The target was the iron-molybdenum cofactor-binding protein from Deferribacterales.

Target sequence: MKIAIPLDYNKRISDHFGHSQYFLVAEFVDNQVKNKNIFDAPDHQFGSYPMWLISQNIDVLICKGIGHKAVEILNNKGVKVITGVESADPDEALDKFVKGEVTSTGAFCEGGSSCH

Starting minibinder sequence: SYSFNELMELLRSPNPGNSEKVVEMMAEFYRELIEALEEELERELSEEEAIESFQRFMQYQRSQLETEEQRRYFDENFDRAIEMIRELQNQ

Predicted complex (target, then binder):
């Protein structure tokens, strides 16, 4: 199972999925997080963030805010989306995921920059 | 709906009998890429912008193919996918 978390310039969890600078990608195997790597987010000229995640075979996206169309595309391709995480620390979010303590709050961003 | 892993598996094992499916998969990914990109940018893309974005995205995927036969199979089906996309947008 592959997990992705969008990161800002400071490598904290992005407030808006589509404005991320990096993605942390980790594997979840045998109830443990392994093989954590940070990738540059794609240039918008080369592809969208949802399509990049799909191309990386991501199974779960953990984020704060995200657009409704992005969630729909990801869900249609079998990516589970967990929204509205409270922490800015990606390692804390991964730890909560391992413990089964992560729940989606249904946080979404409205057209562009407004995140609810 | 097609997974991206399914597309890459087909491209890594070239088979002319699968060409129509590969073209259809590429066209589906085009629509999804553009829909996502337009949401991220908060505007519509022109046809030229949309096709250029798709070409650049798929060129990266092409670079992950290991053999000249796989890349040639990609190119043939990709050219057909672009033709289909342009025809649909001109209607």
């Amino acid at each position: 199972m592959k997990i992705a978390i969008p990161l800002d310039y400071n490598k904290r969890i992005s407030d808006h999925f589509g404005h991320s600078q990096y993605f942390l990608v980790a594997e979840f195997v045998d109830n443990q997080v392994k093989n954590k790597n940070i990738f540059d987010a794609p240039d918008h000229q080369f592809g969208s963030y949802p399509m990049w995640l799909i191309s990386q075979n991501i199974d779960v996206l953990i984020c704060k805010g995200i657009g409704h169309k992005a969630v729909e595309i990801l869900n249609n391709k079998g990516v589970k989306v967990i929204t509205g995480v409270e922490s800015a620390d990606p390692d804390e979010a991964l730890d909560k995921f391992v413990k089964g303590e992560v729940t989606s709050t249904g946080a979404f961003c409205e057209g562009g920059s407004s995140c609810h | 709906s097609y997974s991206f892993n399914e597309l890459m598996e087909l491209l890594r094992s070239p088979n002319p009998g699968n060409s129509e499916k590969v073209v259809e998969m590429m066209a589906e990914f085009y629509r999804e890429l553009i829909e996502a990109l337009e949401e991220e940018l908060e505007r519509e893309l022109s046809e030229e912008e949309a096709i250029e974005s798709f070409q650049r995205f798929m060129q990266y995927q092409r670079s992950q193919l290991e053999t000249e036969e796989q890349r040639r199979y990609f190119d043939e089906n990709f050219d057909r996918a672009i033709e289909m996309i342009r025809e649909l947008q001109n209607q």

All structures and changes in binding described here were computed, and none was measured.

The first design changed glutamate 39 to aspartate in the binder's second helix. According to the prediction, it bound about as well as the starting sequence, which remained the running best. The starting binder had no reliable placement on the target, so although Asp39 rested against target Lys69, there were no earlier contacts to compare.

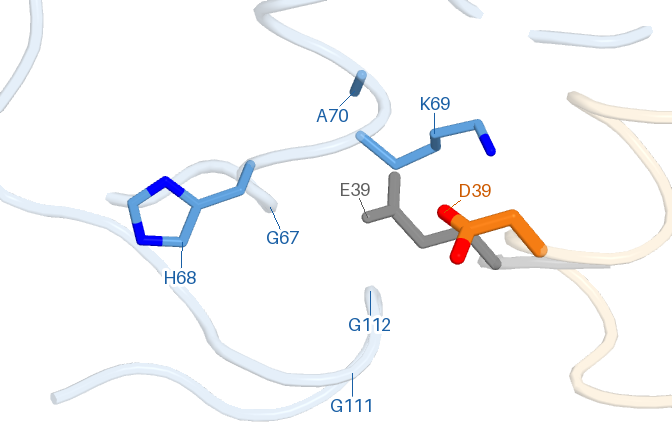
Glutamate 39 to aspartate near target Gly67 to Ala70, with the old side chain gray, the new one orange and target residues blue. In every panel, a dashed line is a polar contact in that particular model; the description keeps to bonds found in a majority of the models.

Changing tyrosine 60 to glutamine and glutamine 64 to lysine, both in the third helix, gave a likely better interface than that of the running best. The previously uncertain binder now had a defined position, with Gln60 grazing target Phe46 and Lys64 hydrogen bonding to the backbone of target Ser55. Lysine's long, flexible side chain suits reaching a backbone carbonyl, but neither replacement was tested alone. Both were carried forward.

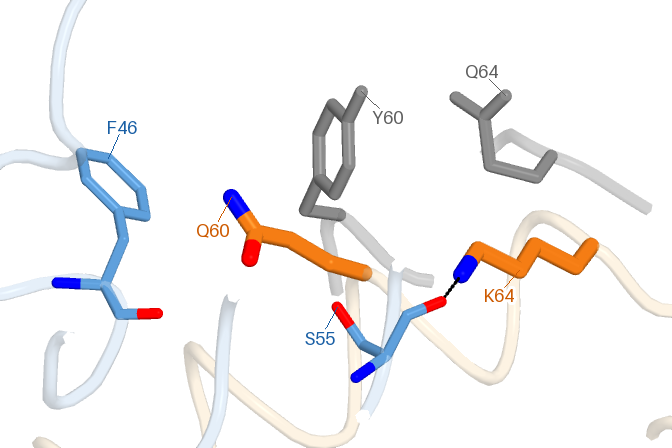
Tyrosine 60 to glutamine and glutamine 64 to lysine, with target Phe46 and Ser55.

After leucine 37 to alanine in the second helix, predicted binding deteriorated sharply. Leu37 had packed against His44 and Ser48 in a target loop, and without it the model could not place the binder reliably. A methyl group was probably too small to cover that surface.

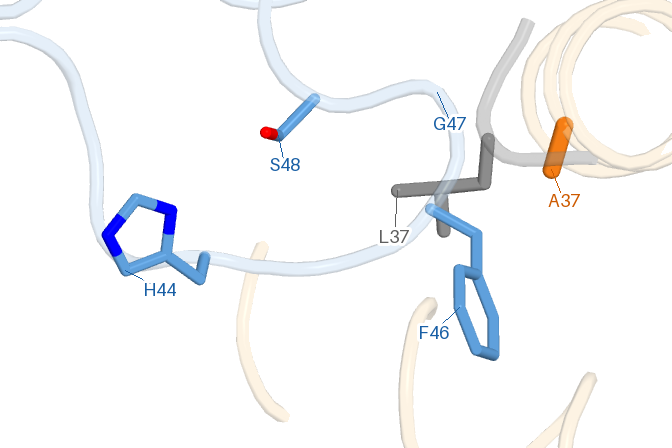
Leucine 37 to alanine, with target His44, Phe46, Gly47 and Ser48.

The leucine 37 to serine variant was predicted to bind much worse than the running best. Its placement was also uncertain, with a small polar group offering no substitute for the packing on target His44 and Ser48. Both results suggested a need for hydrophobic bulk, and Leu37 stayed.

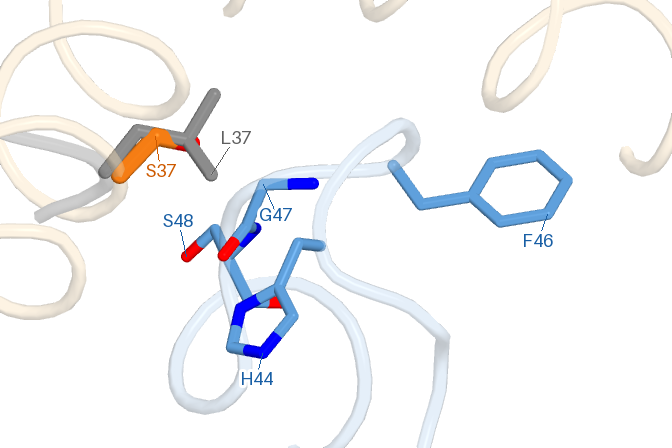
Leucine 37 to serine, with target His44, Phe46, Gly47 and Ser48.

With alanine 36 to valine and glutamate 40 to methionine in the second helix, the interface was likely worse than that of the running best. Ala36 had touched target Pro50, while Glu40 had lain against target Ser48 and Tyr49 and hydrogen bonded to the latter's backbone. The variant had no dependable pose. Valine may have crowded the site, or methionine may have been a poor stand-in for the carboxylate; neither was kept.

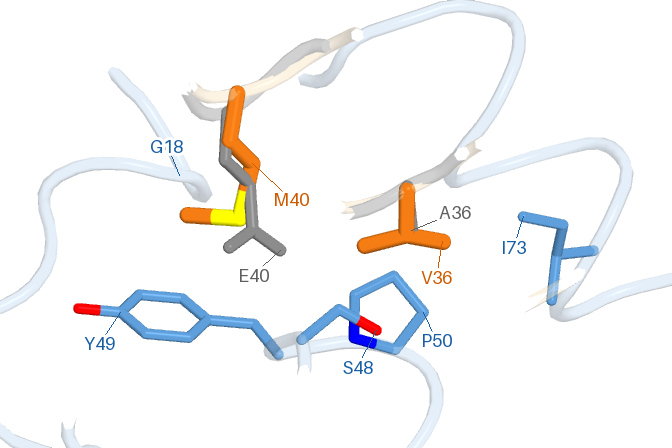
Alanine 36 to valine and glutamate 40 to methionine, laid onto the earlier design's pose, with target Ser48, Tyr49 and Pro50.

Modelled binding declined after asparagine 5 to histidine in the first helix and glutamine 60 to asparagine in the third. The original residues had only brushed target Asn57 and Phe46, respectively. Such light contacts did not explain why the binder lost its defined position, and the pair was dropped.

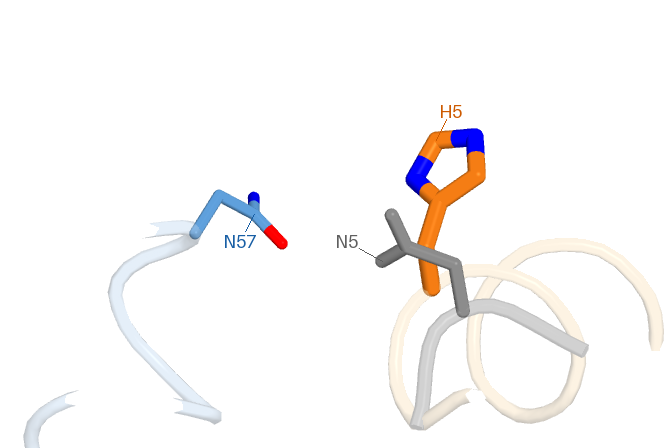
Asparagine 5 to histidine, with target Asn57.

According to the prediction, serine 1 to glutamate with glutamate 39 to aspartate bound far worse than the running best. Ser1, at the binder's N-terminus, had hydrogen bonded to target Lys77 and the backbone of Asn76. Glu39 had packed on target Gly67 and Lys69 and hydrogen bonded to the backbone of His68, Lys69 and Ala70, at the start of a helix, where exposed amide groups welcome a carboxylate. No reliable pose remained. Aspartate may have been too short, though the Ser1 replacement could also have been responsible.

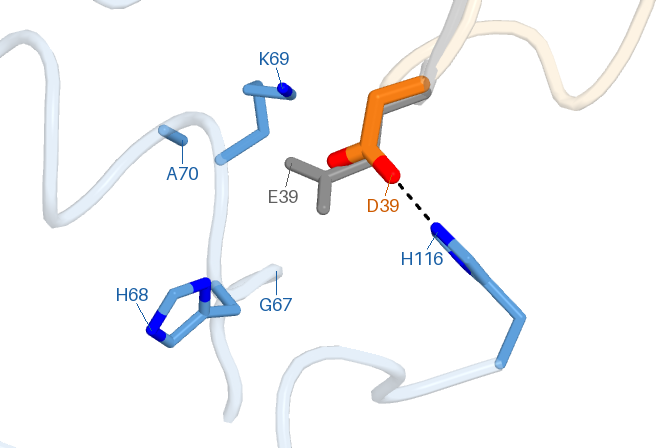
Glutamate 39 to aspartate, with target Gly67, His68, Lys69 and Ala70.

Alanine 36 to glycine gave an interface that was likely far better than that of the running best. Ala36 had packed on target Pro50, whereas Gly36 lay in light contact with target Ser48 and Ile73. Glycine usually costs helix stability, but removing the methyl group may have let the second helix settle closer to the target. This design became the running best.

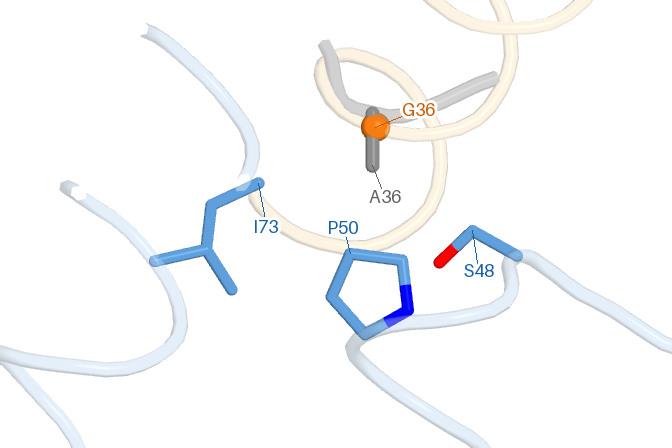
Alanine 36 to glycine, with target Ser48, Pro50 and Ile73.

Predicted binding fell steeply after asparagine 5 to glutamate and arginine 56 to valine. Asn5's hydrogen bond to target Asn57 dwindled to a slight touch. In the third helix, Arg56 had packed on target Gln45 and Phe46, while Val56 reached only Phe46, and binder Gln60 stopped packing on that ring. New contacts from binder Leu33 and Ser53 apparently did not compensate, and both replacements were discarded.

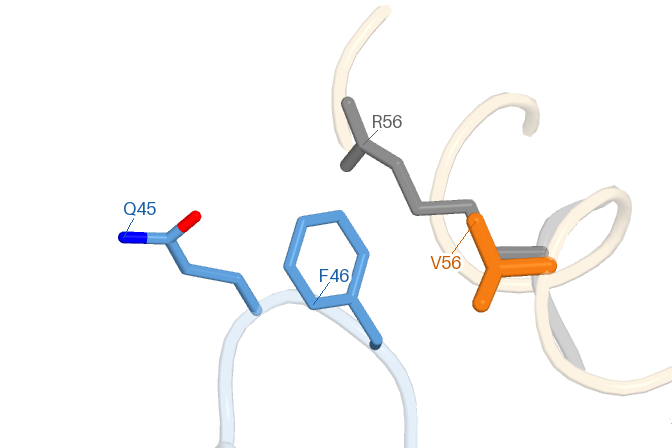
Arginine 56 to valine, with target Gln45 and Phe46.

A design with glutamate 39 to alanine and serine 53 to lysine was expected to bind much worse than the running best. Ala39 still touched target Lys69 but, lacking a carboxylate, lost all of Glu39's backbone hydrogen bonds. In the third helix, Ser53 had skimmed target His44 through Gly47, while the larger Lys53 skimmed only His44 and Gln45. The lost bonds were a plausible cause, although the two replacements were not separated.

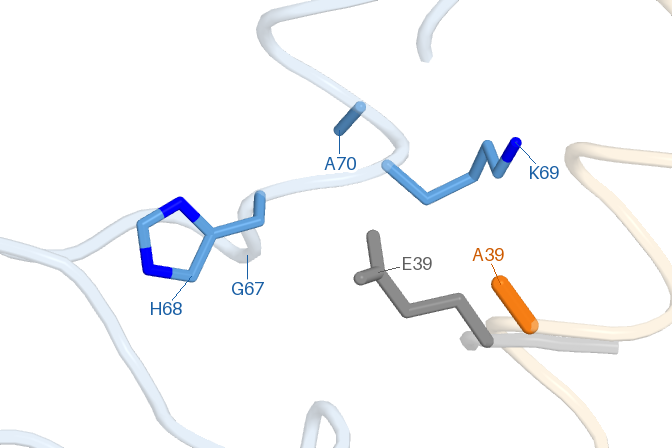
Glutamate 39 to alanine, with target Gly67, His68, Lys69 and Ala70.

For glutamate 40 to aspartate, the interface was likely worse than that of the running best. Asp40 kept the hydrogen bonds to target His44 and the Tyr49 backbone but no longer packed on Ser48, and binder Phe29 came away from target Met51. Binder Glu42 gained a hydrogen bond to the backbone of target Ser113. The shorter side chain may have held its bonds at the cost of packing, so glutamate's length appeared to matter.

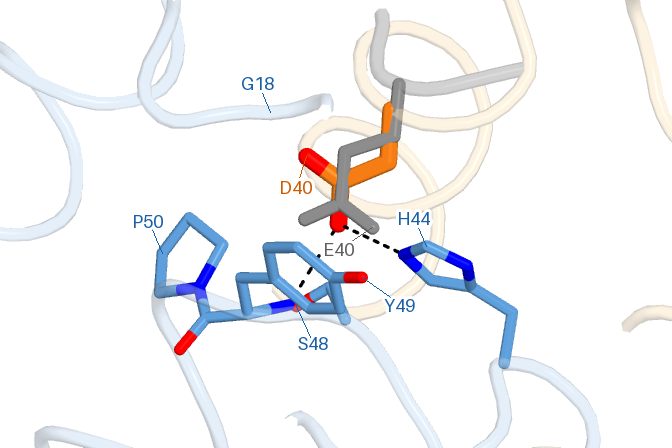
Glutamate 40 to aspartate, with target His44, Ser48 and Tyr49.

Computed binding deteriorated greatly after phenylalanine 57 to aspartate in the third helix. Phe57 had rested on Met51 and Ser55 of a target helix, and the variant could not be positioned with confidence. A small, charged group was presumably ill suited to the nonpolar surface that the ring had covered.

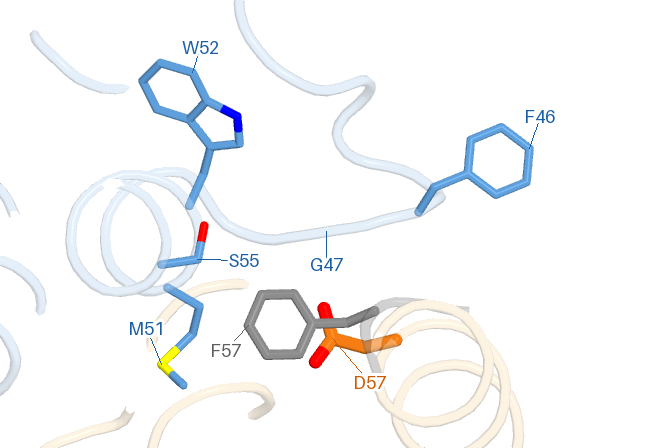
Phenylalanine 57 to aspartate, with target Met51, Trp52 and Ser55.

The variant with asparagine 5 to aspartate and glutamate 39 to isoleucine was predicted to bind far worse than the running best. Its placement was uncertain. Isoleucine could not reproduce Glu39's hydrogen bonds to the target backbone, and aspartate lacked the amide of Asn5, which had bonded to target Asn57. Either loss may have contributed.

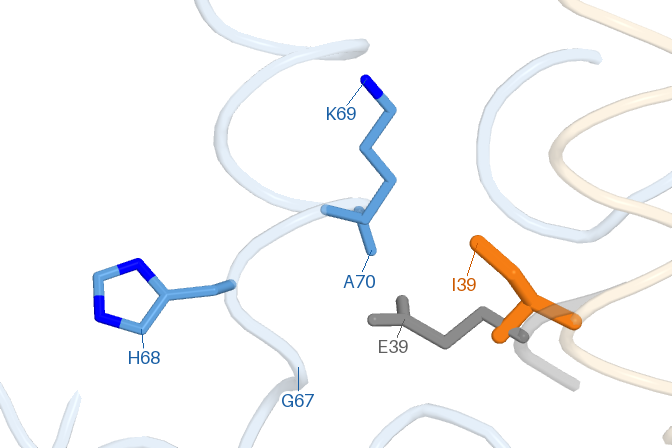
Glutamate 39 to isoleucine, with target Gly67, His68, Lys69 and Ala70.

With tyrosine 2 to phenylalanine and glutamate 35 to proline, the interface was likely much worse than that of the running best. Tyr2, in the N-terminal loop, had bonded to target Lys77 through its backbone, which phenylalanine shares, and Glu35 had only grazed target Lys69 and Ile73. These contacts did not account for the loss of a defined pose. Proline may instead have distorted the second helix, though it was not tested alone.

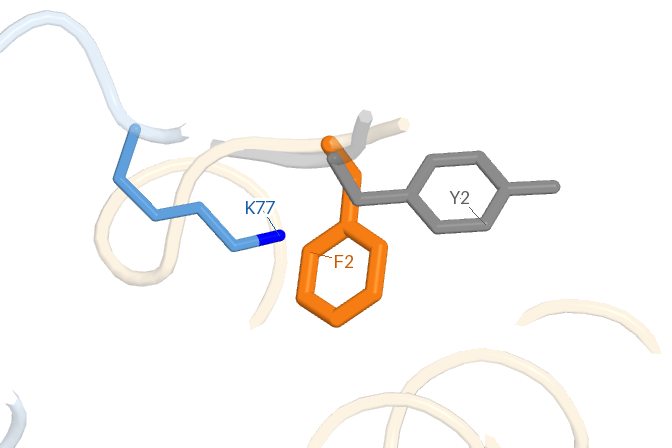
Tyrosine 2 to phenylalanine, with target Lys77.

After arginine 56 to glycine, predicted binding improved greatly. Arg56's packing on target Gln45 and Phe46 gave way to a light touch, and binder Glu40 lost its hydrogen bond to target His44, but binder Ser53 now packed on Gln45. Removing the side chain probably let the third helix fit more closely against this target loop. Gly56 was carried forward in the new running best.

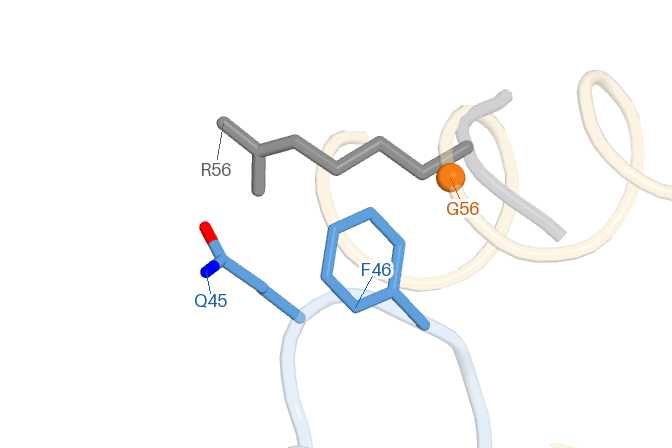
Arginine 56 to glycine, with target Gln45 and Phe46.

According to the prediction, glycine 36 to aspartate bound worse than the running best. Where glycine had made only light contacts, Asp36 hydrogen bonded to target Ser48, packed on Ser48 and Pro50, and formed a salt bridge with Lys77. However, binder Ser1 and Tyr2 lost their hydrogen bonds to Lys77, and Ser1 its packing on target Asn76. Aspartate may have drawn the lysine away or shifted the binder, and Gly36 stayed.

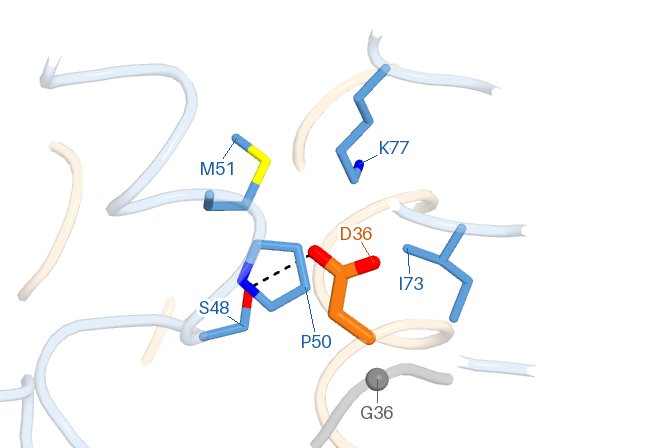
Glycine 36 to aspartate, with target Ser48, Pro50, Ile73 and Lys77.

Glycine 56 to serine gave an interface likely far worse than that of the running best. Ser56 packed on target Phe46, and binder Glu40 regained its bond to target His44. Binder Ser53, though, lost its packing on target Gln45 and its hydrogen bonds to the backbone of His44 and Gly47. Even a small side chain at position 56 seemed to keep Ser53 from seating in the loop.

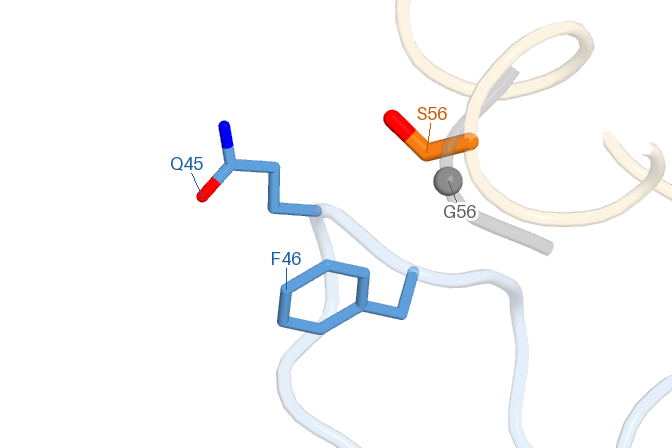
Glycine 56 to serine, with target Gln45 and Phe46.

Modelled binding weakened after glutamate 39 to aspartate together with glutamate 40 to aspartate. Asp39 touched target Lys69 but lost the backbone hydrogen bonds at His68 to Ala70. Asp40 kept its bond to the target Tyr49 backbone while trading contact with Ser48 for Gly18. Both charges were preserved, which pointed to reach as the problem, and the glutamates stayed.

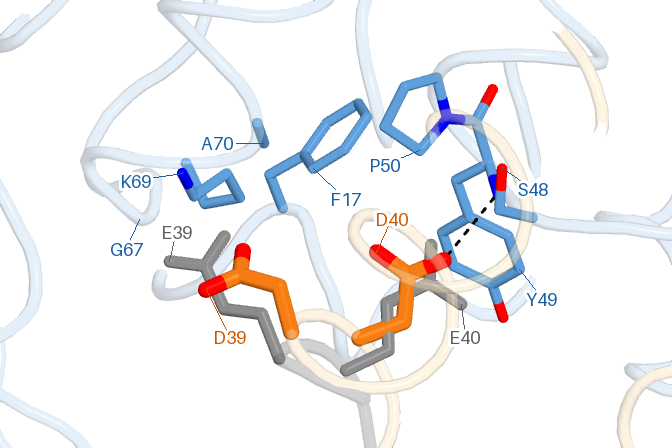
Glutamates 39 and 40 to aspartate, with target Ser48, Tyr49, Gly67, Lys69 and Ala70.

The best design overall combined alanine 36 to glycine, arginine 56 to glycine, tyrosine 60 to glutamine and glutamine 64 to lysine. It had a confidently modelled interface and was predicted to bind far better than the starting sequence.

Final minibinder sequence: SYSFNELMELLRSPNPGNSEKVVEMMAEFYRELIEGLEEELERELSEEEAIESFQGFMQQQRSKLETEEQRRYFDENFDRAIEMIRELQNQ

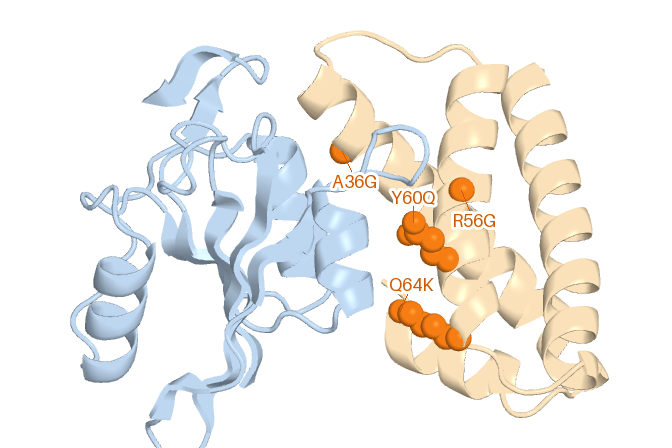
The whole final complex, with the target pale blue, the binder pale orange and side chains that differ from the start as orange spheres.

The predictions favored a binder with hydrophobic bulk at Leu37, against target His44 and Ser48, and at Phe57, against target Met51 and Ser55. They favored long acidic side chains at binder positions 39 and 40, reaching the target backbone at His68 to Ala70 and at Tyr49. Glycine was preferred at binder positions 36 and 56, the latter apparently leaving room for Ser53 to bond to the target's His44 to Gly47 loop.

Binder Gln60 and Lys64 were favored as a pair, facing target Phe46 and Ser55. Around this core, binder Phe29 and Leu33 covered target Met51, Asn5 bonded to target Asn57, and Ser1, Tyr2, Glu28 and Glu32 engaged target Lys77, though these contacts were not tested individually. The predictions argued against shrinking the hydrophobic anchors, shortening or removing the two glutamates, probably against proline in the second helix, and against filling the glycine sites, even with side chains that made new contacts.